# Antibody variants against a KEOPS complex subunit

An arginine on a target loop marked this site, held between two glutamates of the starting antibody Fv. The target was a KEOPS complex subunit from Candidatus Hadarchaeia.

Target: MIQGDEMRMHAKITCTYADEQVCKAVVAALVPDNLRVPRGLRVSTIRDGKRAVTEVQLDGRVETLLATIDDVLACTLAAESML

Starting binder: VH: EVQLVESGGGLVQPGGSLRLSCAASGFTFSNFYMNWVRQAPGKGLEWVGEINNFGDEVTTHYAESVKGRFTISRDDSKNSLYLQMNSLKTEDTAVYYCAREKPGLGGSYGGDYHTSPWGQGTTVTVSS VL: DIVMTQTPLSLSVTPGQPASISCKSSQSLNFLGVYNGLNWVLQKPGQSPQRLIYEASNRDSGVPDRFSGSGSGTDFTLKISRVEAEDVGVYYCMQHYTPPTFGQGTKLEIK

The two are predicted to dock like this:
């Protein structure tokens, strides 16, 4: 019997904008969504100048990491469309 | 042979303090999230808090009923988990269990049916 | 906080017969279609609690095949296909988001 592919994983997503105010707005839109994750998953988004930096830390399966990254990108697109 | 042994329970008056310890052996302590769970006499289980060594950081979370009064810490070099309980109330009377939890969302490491991932418990009684 | 509601709170079963315990959460425990944050825990008489099921349907190592978990979202079920005397105790569902919360417990007894 093969046990699941569980590991400690880290991903970093950096989105760079031409305008700091656009970046600030995107980061503000992402932060509430990052707080609703199960135990074993941590998602944080911060602004570094014109960069929105999202860090994802997960103890779990690769499929969960990929789904989380996809969700972060979808939320980022949604935030951008509101500008 | 996974073992978790709680100690430090006892009788204390309301407003008092106690420090509970949990000694771990038989597994790599630093690989696991640790929890405190309590059970009031004749009642169900209540999660008290967690301490997770996730990435480079140690993070803690607490049940609202104990937030600001209880502090969880761990010393991975001593395979030990601690619960500092301050401003104790009669409602805090319970058996306190430490429990390990495999990090992540699935359980190939943490599901040892033959060895409880929970300790035997230590009793805290808060009364005048 | 996510409220977990178990039914029934007490269950008396003839040995060899099936048993079913329901757990309902006040909010969905499904995360992105890849995770359901629901565990089942058993506390046998005079013993510490032990986990039986994680992620709604996965048995922990050494848990007998007669235990199965199912459900997703807000509605979850623990089934015991053929109850044995050793299965007596209190069964709790527990959600695995922050803060974790337990159901009230279901006491299983043998008739």
């Amino acid at each position: 019997m093969i046990q699941g592919d569980e590991m400690r994983m880290h991903a970093k997503i950096t989105c760079t904008y031409a305008d700091e105010q656009v970046c600030k707005a995107v980061v503000a839109a992402l932060v509430p969504d990052n707080l609703r994750v199960p135990r074993g998953l941590r998602v944080s988004t911060i602004r570094d100048g014109k960069r929105a930096v999202t860090e994802v830390q997960l103890d779990g399966r690769v499929e969960t990491l990929l789904a989380t990254i996809d969700d972060v990108l979808a939320c980022t697109l949604a935030a951008e469309s509101m500008l | 042979e996974v073992q978790l042994v709680e100690s430090g329970g006892g009788l204390v008056q309301p407003g008092g303090s106690l420090r509970l310890s949990c000694a771990a052996s038989g597994f790599t302590f630093s690989n696991f999230y640790m929890n405190w769970v309590r059970q009031a006499p004749g009642k169900g289980l209540e999660w008290v808090g967690e301490i997770n060594n996730f990435g480079d950081e140690v993070t803690t979370h607490y049940a609202e009923s104990v937030k600001g009064r209880f502090t969880i810490s761990r010393d991975d070099s001593k395979n030990s988990l601690y619960l500092q309980m301050n401003s104790l109330k009669t409602e805090d009377t319970a058996v306190y269990y430490c429990a390990r939890e495999k990090p992540g969302l699935g359980g190939s490491y943490g599901g040892d049916y033959h060895t409880s991932p929970w300790g035997q418990g230590t009793t805290v009684t808060v009364s005048s | 906080d996510i409220v977990m509601t178990q039914t029934p709170l007490s269950l008396s079963v003839t040995p060899g017969q099936p048993a079913s315990i329901s757990c309902k959460s006040s909010q969905s425990l499904n995360f992105l279609g890849v995770y359901n944050g629901l565990n089942w825990v058993l506390q046998k008489p005079g013993q510490s609690p032990q986990r039986l099921i994680y992620e709604a349907s996965n048995r922990d190592s050494g848990v007998p095949d007669r235990f199965s978990g199912s459900g997703s979202g807000t509605d979850f079920t623990l089934k015991i296909s053929r109850v044995e005397a050793e299965d007596v105790g209190v069964y709790y569902c527990m959600q695995h988001y922050t803060p974790p919360t337990f159901g009230q417990g279901t006491k299983l007894e043998i008739k």

All structures and binding outcomes were computed, not measured. HC and LC mark the binder's heavy and light chains, each numbered sequentially, and residues without a chain label belong to the target. Each variant was built on the baseline, the best design up to that point.

## 1. HC E57T + LC M94T + LC Y97K

HC E57 in CDR-H2 formed a salt bridge with R42. In CDR-L3, LC M94 grazed the loop arginine, R39, and LC Y97 rested against V37 and P38. With these changes introduced, predicted affinity fell sharply. No reliable pose emerged, so lost charge pairing and packing were only possible causes.

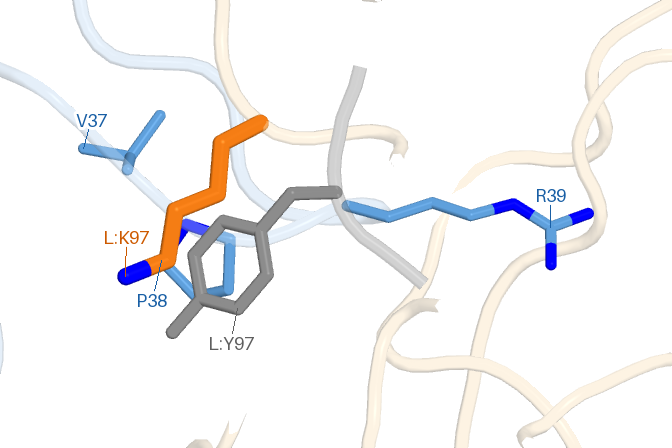
LC Y97K beside target V37, P38 and R39, with the old side chain gray, the new one orange and target residues blue. The close-ups each come from a single predicted structure, whose polar contacts are dashed; the discussion ignores those that don't recur across predictions.

## 2. HC K102Y + HC G107H + LC M94Q

In CDR-H3, HC K102 paired with E6, which HC G107 brushed, while LC M94 grazed R39. With these changes, modelled binding held about steady. HC Y102 and LC Q94 made no lasting contact, but HC H107 packed against E6 and hydrogen-bonded to it, perhaps offsetting the lost salt bridge.

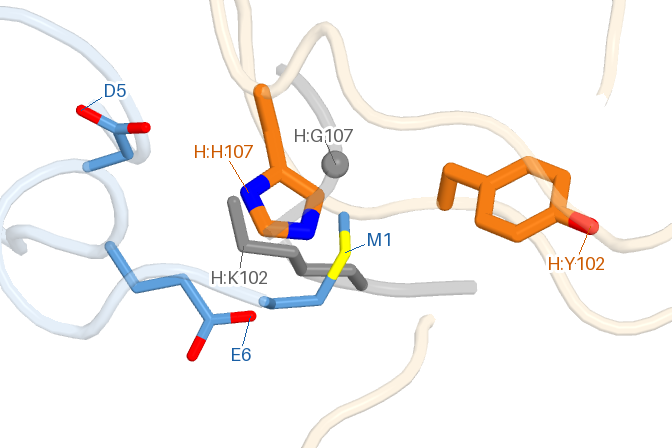
HC G107H + HC K102Y near target M1, D5 and E6.

## 3. HC F54N + HC S108N + LC L32N

HC F54 in CDR-H2 covered G40, R42 and strand residues Q57 to D59. HC S108 skimmed G4 and E6, and LC L32 in CDR-L1 met helix residues A67 and D71. Predictions suggested that this variant might well bind less avidly. Its pose was uncertain, but polar asparagines may have filled the two packing sites poorly.

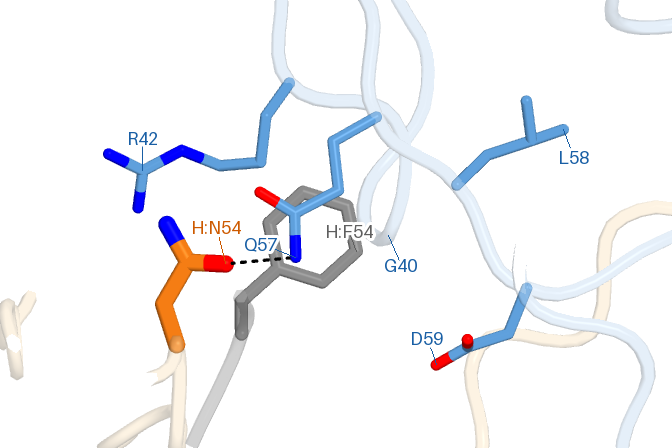
HC F54N against target G40, R42 and Q57 to D59.

## 4. HC F54M + HC V58I + HC E101L

HC F54 lay across the strands, nearby HC V58 had no stable contact, and HC E101 in CDR-H3 paired with R39. Should these changes be made, recognition was expected to deteriorate greatly. No dependable complex was obtained. Removing a countercharge for R39 and a broad aromatic ring could both have contributed.

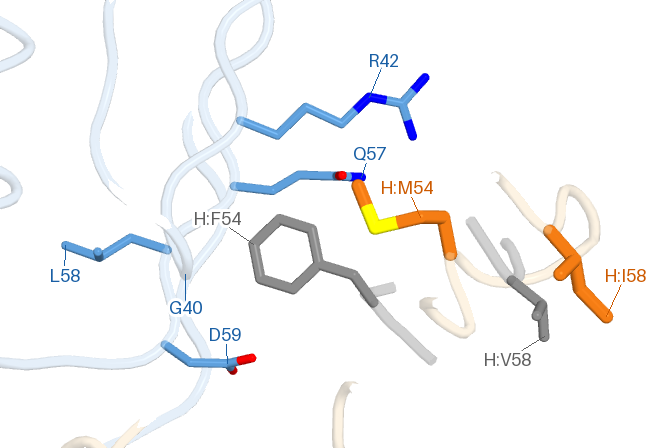
HC F54M + HC V58I, laid onto the baseline pose, near target R42 and Q57 to D59.

## 5. LC F31G + LC H96E

LC F31 in CDR-L1 nestled among V37, P38, L41 and T64. LC H96 in CDR-L3 lay against R39, sharing a backbone hydrogen bond. Carrying both changes, the binder was predicted to attach far less firmly. Its placement was unresolved, though glycine would plausibly leave this largely nonpolar patch uncovered.

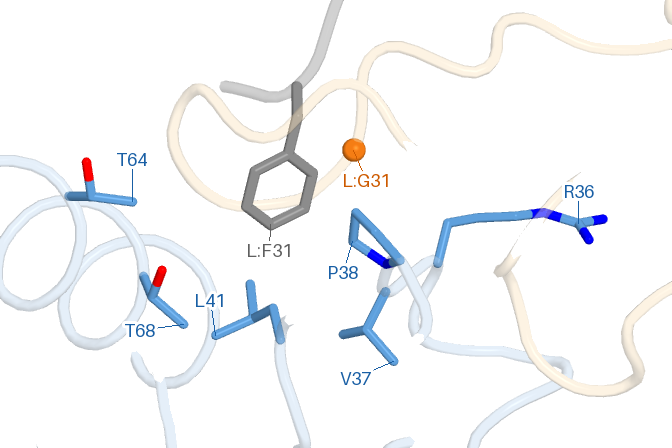
LC F31G among target V37, P38, L41 and T64.

## 6. HC K102H + HC G104H + LC F31L

HC K102 paired with E6, HC G104 bonded backbone to backbone with D59, and LC F31 covered the patch around P38. The computed effect on binding was strongly negative. Without a trustworthy pose, crowding in CDR-H3 could not be separated from loss of the salt bridge or the ring.

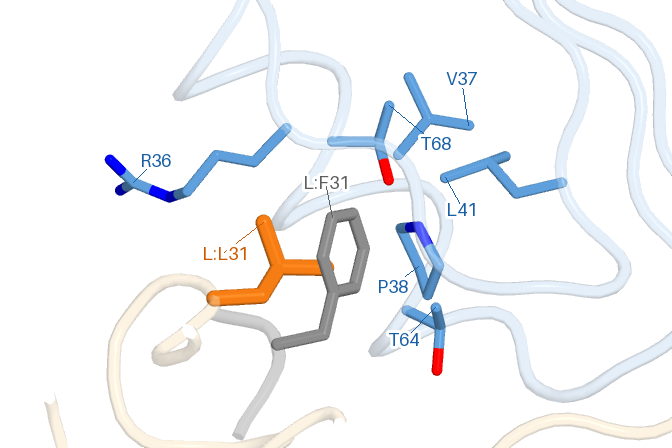
LC F31L among target V37, P38, L41 and T64.

## 7. LC F31Y + LC H96T

LC F31 sat between the target's loop and helix, and LC H96 held R39. With both changes introduced, predicted affinity rose, and this variant became the baseline. LC Y31 kept most of the packing and added a hydrogen bond to T68, while LC T96 only grazed R39. The new hydroxyl was the likelier contributor, although neither change was tested alone.

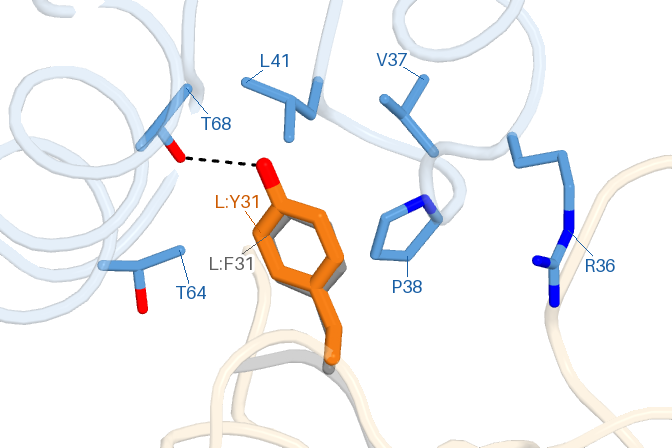
LC F31Y with target P38, L41, T64 and T68.

## 8. HC G104N + LC Y97T + LC P100T

HC G104 bonded to the D59 backbone, while LC Y97 and LC P100 in CDR-L3 lined the arginine's loop. With these changes, modelled binding stayed about level. Those contacts disappeared, and HC N104 merely brushed G60. New R39 contacts from HC Y33, HC E50 and HC N52 may have compensated.

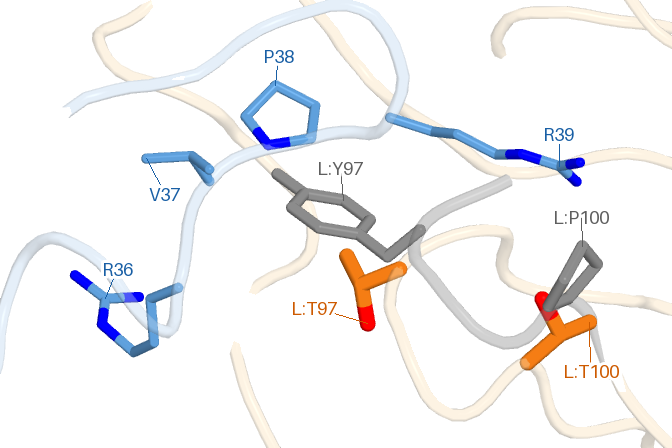
LC Y97T + LC P100T along target R36 to R39.

## 9. HC E101K + HC Y109T

Within CDR-H3, HC E101 formed a salt bridge with R39 and HC Y109 leaned on D5. The models suggested that this binder might well bind far less avidly. They gave no settled pose, but lysine would be expected to repel the arginine that glutamate had attracted.

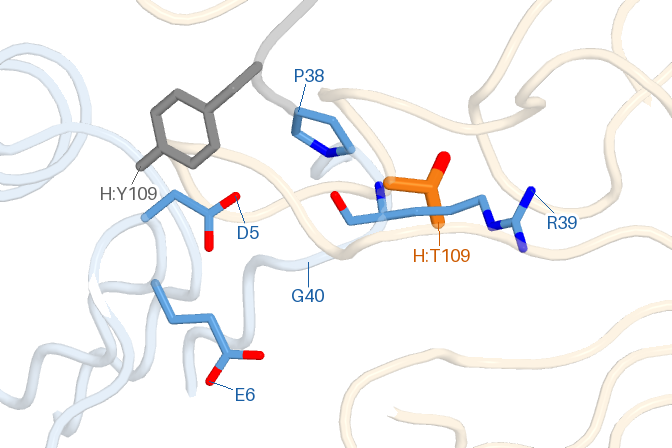
HC Y109T, laid onto the baseline pose, near target D5, E6 and R39.

## 10. HC P103I + HC G106N + HC Y109F

Along CDR-H3, HC P103 met D59, HC G106 skimmed R61 and HC Y109 touched D5. Recognition was predicted to continue essentially unaltered. HC I103 still packed against D59, HC N106 made a backbone hydrogen bond with E6, and HC F109 grazed R39. HC G104 lost its bond to D59, so gains and losses possibly cancelled.

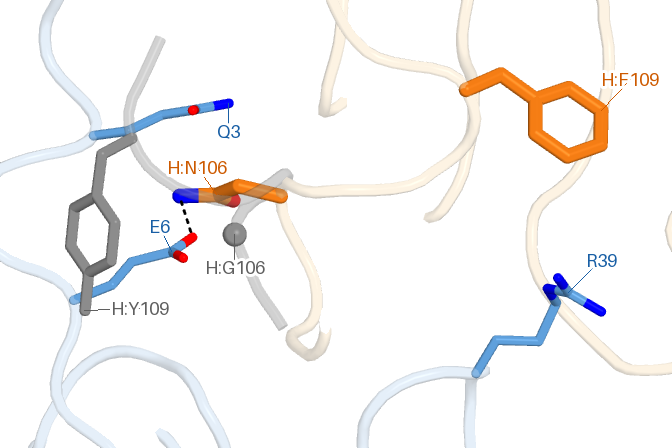
HC Y109F + HC G106N near target Q3, E6 and R39, with the old binder laid onto the new pose.

## 11. HC N31D + HC P103L + LC T98S

HC N31 in CDR-H1 hydrogen-bonded to Q3, HC P103 rested on D59, and LC T98 brushed R39. Carrying these changes, the binder was expected to attach more firmly, and it became the baseline.

The new side chains made little contact. However, LC T96 and LC Y97 gained backbone hydrogen bonds with R39, and the latter also bonded to the R36 backbone, while three HC hydrogen bonds vanished. The benefit may have come indirectly, through a better seated CDR-L3.

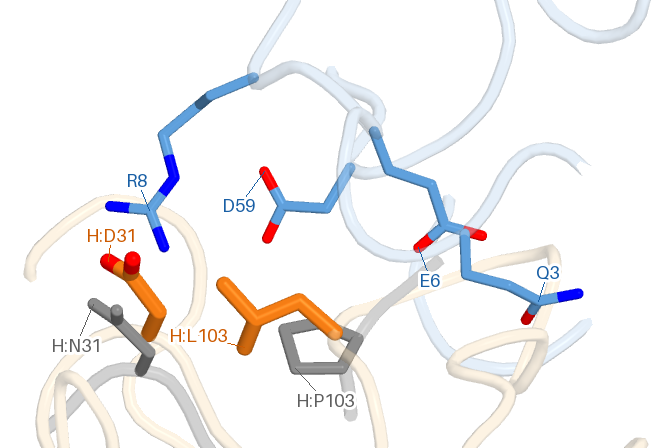
HC P103L + HC N31D near target Q3, E6, R8 and D59.

## 12. HC G104K + HC L105Y + LC V34Y

HC G104 grazed D59, and HC L105 bonded to its backbone while nestling against P38, L41 and L58. LC V34 in CDR-L1 contacted R61, T64 and A67. The predicted effect on binding was strongly negative.

HC K104 still grazed D59, HC Y105 gained hydrogen bonds but left L58, and LC Y34 kept only A67. The larger rings may have fitted poorly, though the contacts did not explain so large a loss.

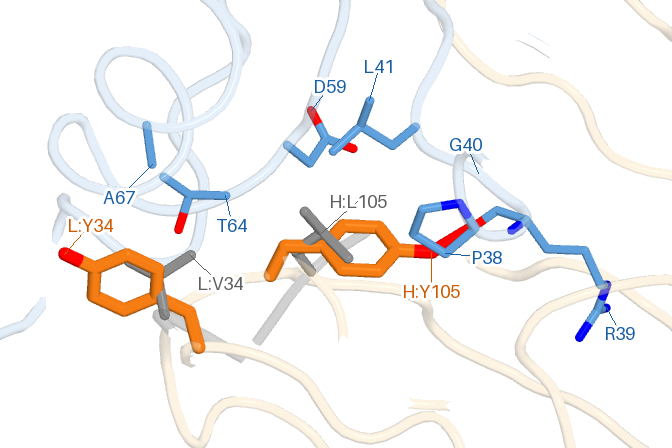
HC L105Y + LC V34Y with target P38, L41, D59, T64 and A67.

## 13. HC S108R + HC G110N + LC Y35R

In CDR-H3, HC S108 lightly touched E6 and R61, and HC G110 skimmed Q3. LC Y35 in CDR-L1 lay against P38. With these changes introduced, computed affinity fell steeply. The pose was unreliable, but adding positive charge near an arginine-rich site and uncovering P38 were plausible costs.

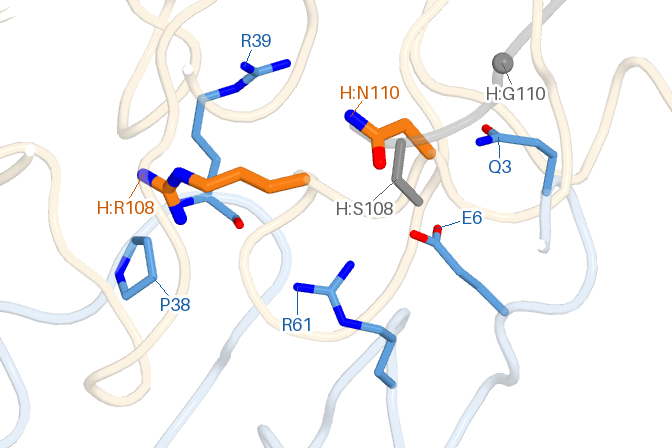
HC S108R + HC G110N, laid onto the baseline pose, near target Q3, E6 and R61.

## 14. LC E55Y + LC T96E + LC Y97A

LC E55 in CDR-L2 had no persistent contact in this baseline. LC T96 bonded to R39, and LC Y97 ran along R36 to R39. With these changes, predicted binding weakened greatly, leaving no credible pose. Since variant 8 had tolerated losing the LC Y97 ring, albeit on an earlier baseline, alanine was not necessarily responsible.

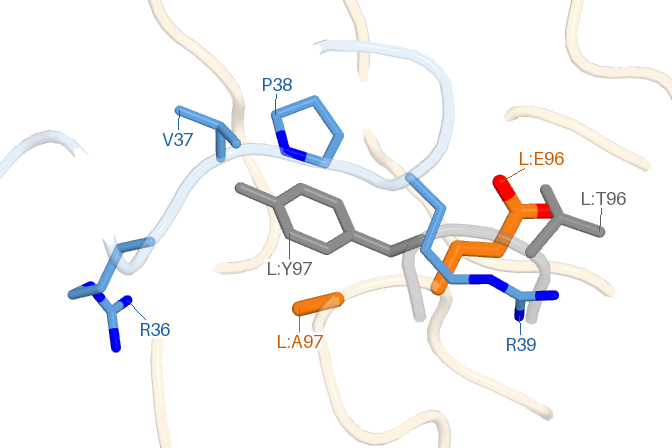
LC Y97A + LC T96E along target R36 to R39.

## 15. HC T59E + LC Y31R + LC Y54F

HC T59 in CDR-H2 brushed R42, LC Y31 covered the P38 patch and bonded to T68, and framework residue LC Y54 lacked stable contact. By prediction, this binder might well bind much less avidly. Its position was uncertain, but a flexible, charged arginine probably substituted poorly for the LC Y31 ring.

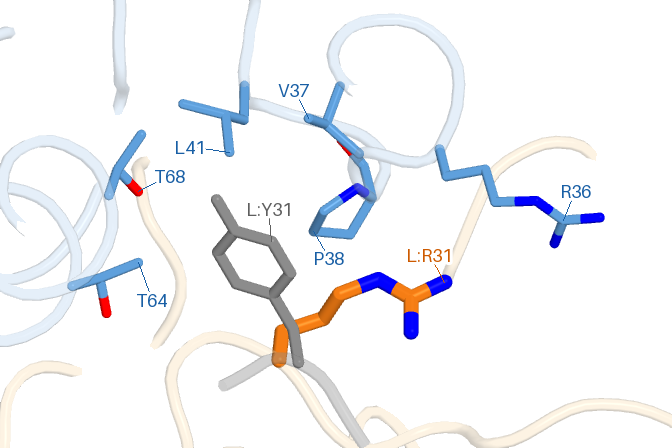
LC Y31R, laid onto the baseline pose, among target P38, L41, T64 and T68.

## 16. HC Y33L + LC Y54F + LC S61I

HC Y33 in CDR-H1 only skimmed R39, G40 and D59. Neither LC Y54 nor LC S61, in CDR-L2, engaged the target. Should these changes be made, recognition was predicted to improve, and all three entered the baseline.

HC L33 packed against R39, while both LC positions stayed out of contact. HC N35 regained a hydrogen bond to R39 and HC K102 paired with D59, although two backbone bonds were lost elsewhere. Leucine may have fitted the arginine's aliphatic stem better, but its contribution was not isolated.

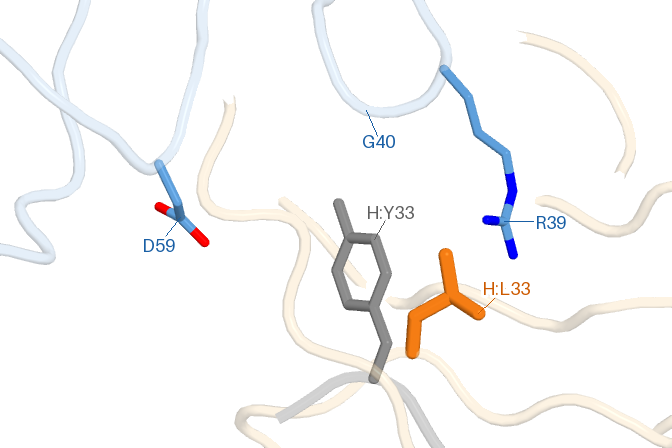
HC Y33L beside target R39, G40 and D59.

## 17. HC N35W + HC F54H

HC N35 in CDR-H1 hydrogen-bonded to R39, and HC F54 covered R8, R42 and Q57 to D59. Carrying both changes, the binder was predicted to attach less firmly. HC H54 bonded to R8 and D59 but packed only against R8. HC W35 made no lasting contact, and HC L33 packing and the HC E101 salt bridge were lost, suggesting that tryptophan's bulk disturbed the R39 pocket.

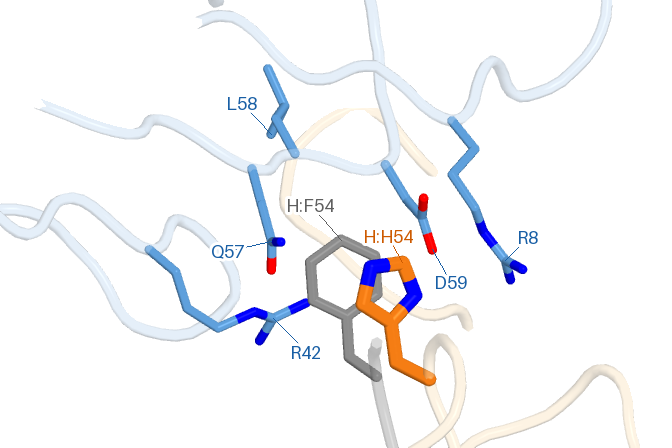
HC F54H against target R8, R42 and Q57 to D59.

## 18. HC L33Y + HC K102P + LC T96D

HC L33 and LC T96 both held R39, while HC K102 touched E6 and paired with D59. The modelled effect on binding was strongly negative. HC Y33 bonded to D59, HC P102 lost contact, and LC D96 bonded to R39 only through the backbone. HC L103 also left R39, so a looser pocket and the missing salt bridge were likely contributors.

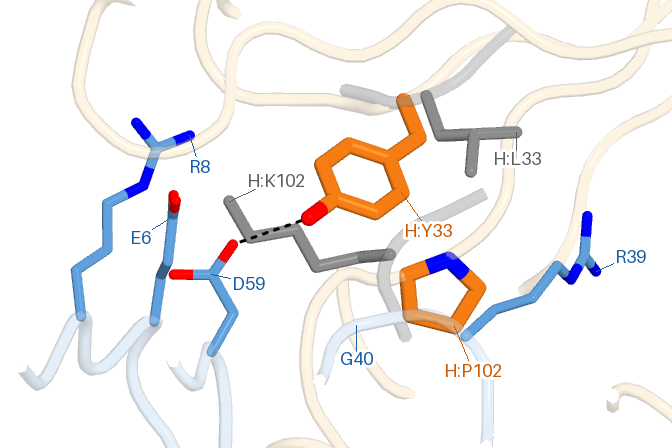
HC K102P + HC L33Y near target E6, R8, R39 and D59.

## The final design and the target's preferences

Variant 16 was the best overall, with a confidently modelled interface and far better predicted binding than the start. It carried HC N31D + HC Y33L + HC P103L + LC F31Y + LC Y54F + LC S61I + LC H96T + LC T98S.

Final binder: VH: EVQLVESGGGLVQPGGSLRLSCAASGFTFSDFLMNWVRQAPGKGLEWVGEINNFGDEVTTHYAESVKGRFTISRDDSKNSLYLQMNSLKTEDTAVYYCAREKLGLGGSYGGDYHTSPWGQGTTVTVSS VL: DIVMTQTPLSLSVTPGQPASISCKSSQSLNYLGVYNGLNWVLQKPGQSPQRLIFEASNRDIGVPDRFSGSGSGTDFTLKISRVEAEDVGVYYCMQTYSPPTFGQGTKLEIK

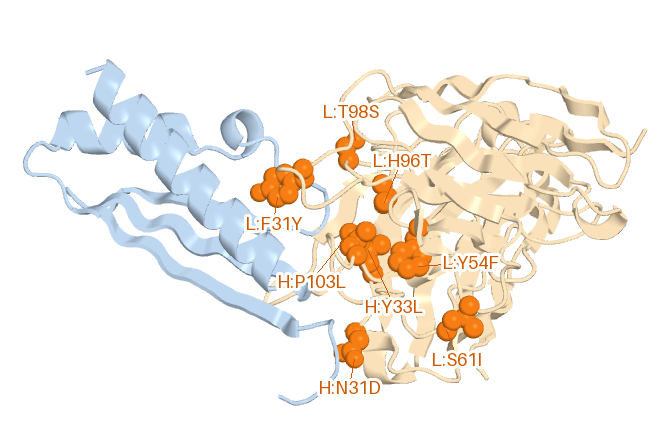
The final complex, with the target pale blue, the binder pale orange and side chains that differ from the start as orange spheres.

The predictions favored enclosing R39 with acids at HC E50 and HC E101, small hydrogen-bonding side chains at HC N35 and LC T96, and nonpolar packing from HC L33, HC L103 and LC P100. Between loop and helix, they favored an aromatic ring with a hydroxyl reaching T68, as in LC Y31. Around it, aliphatic HC L105, LC L32 and LC V34 supplied packing, while LC Y35 and LC Y97 covered P38. On the strands, they favored the broad ring of HC F54, with HC E57 countering R42.

Because changes always came in groups, the cautions remained inferences. Predicted binding fell whenever a variant replaced HC E101 or HC F54, removed the ring at LC position 31, or put an acid at LC position 96, despite the nearby arginine. The predictions also argued against gaining hydrogen bonds at the expense of established packing.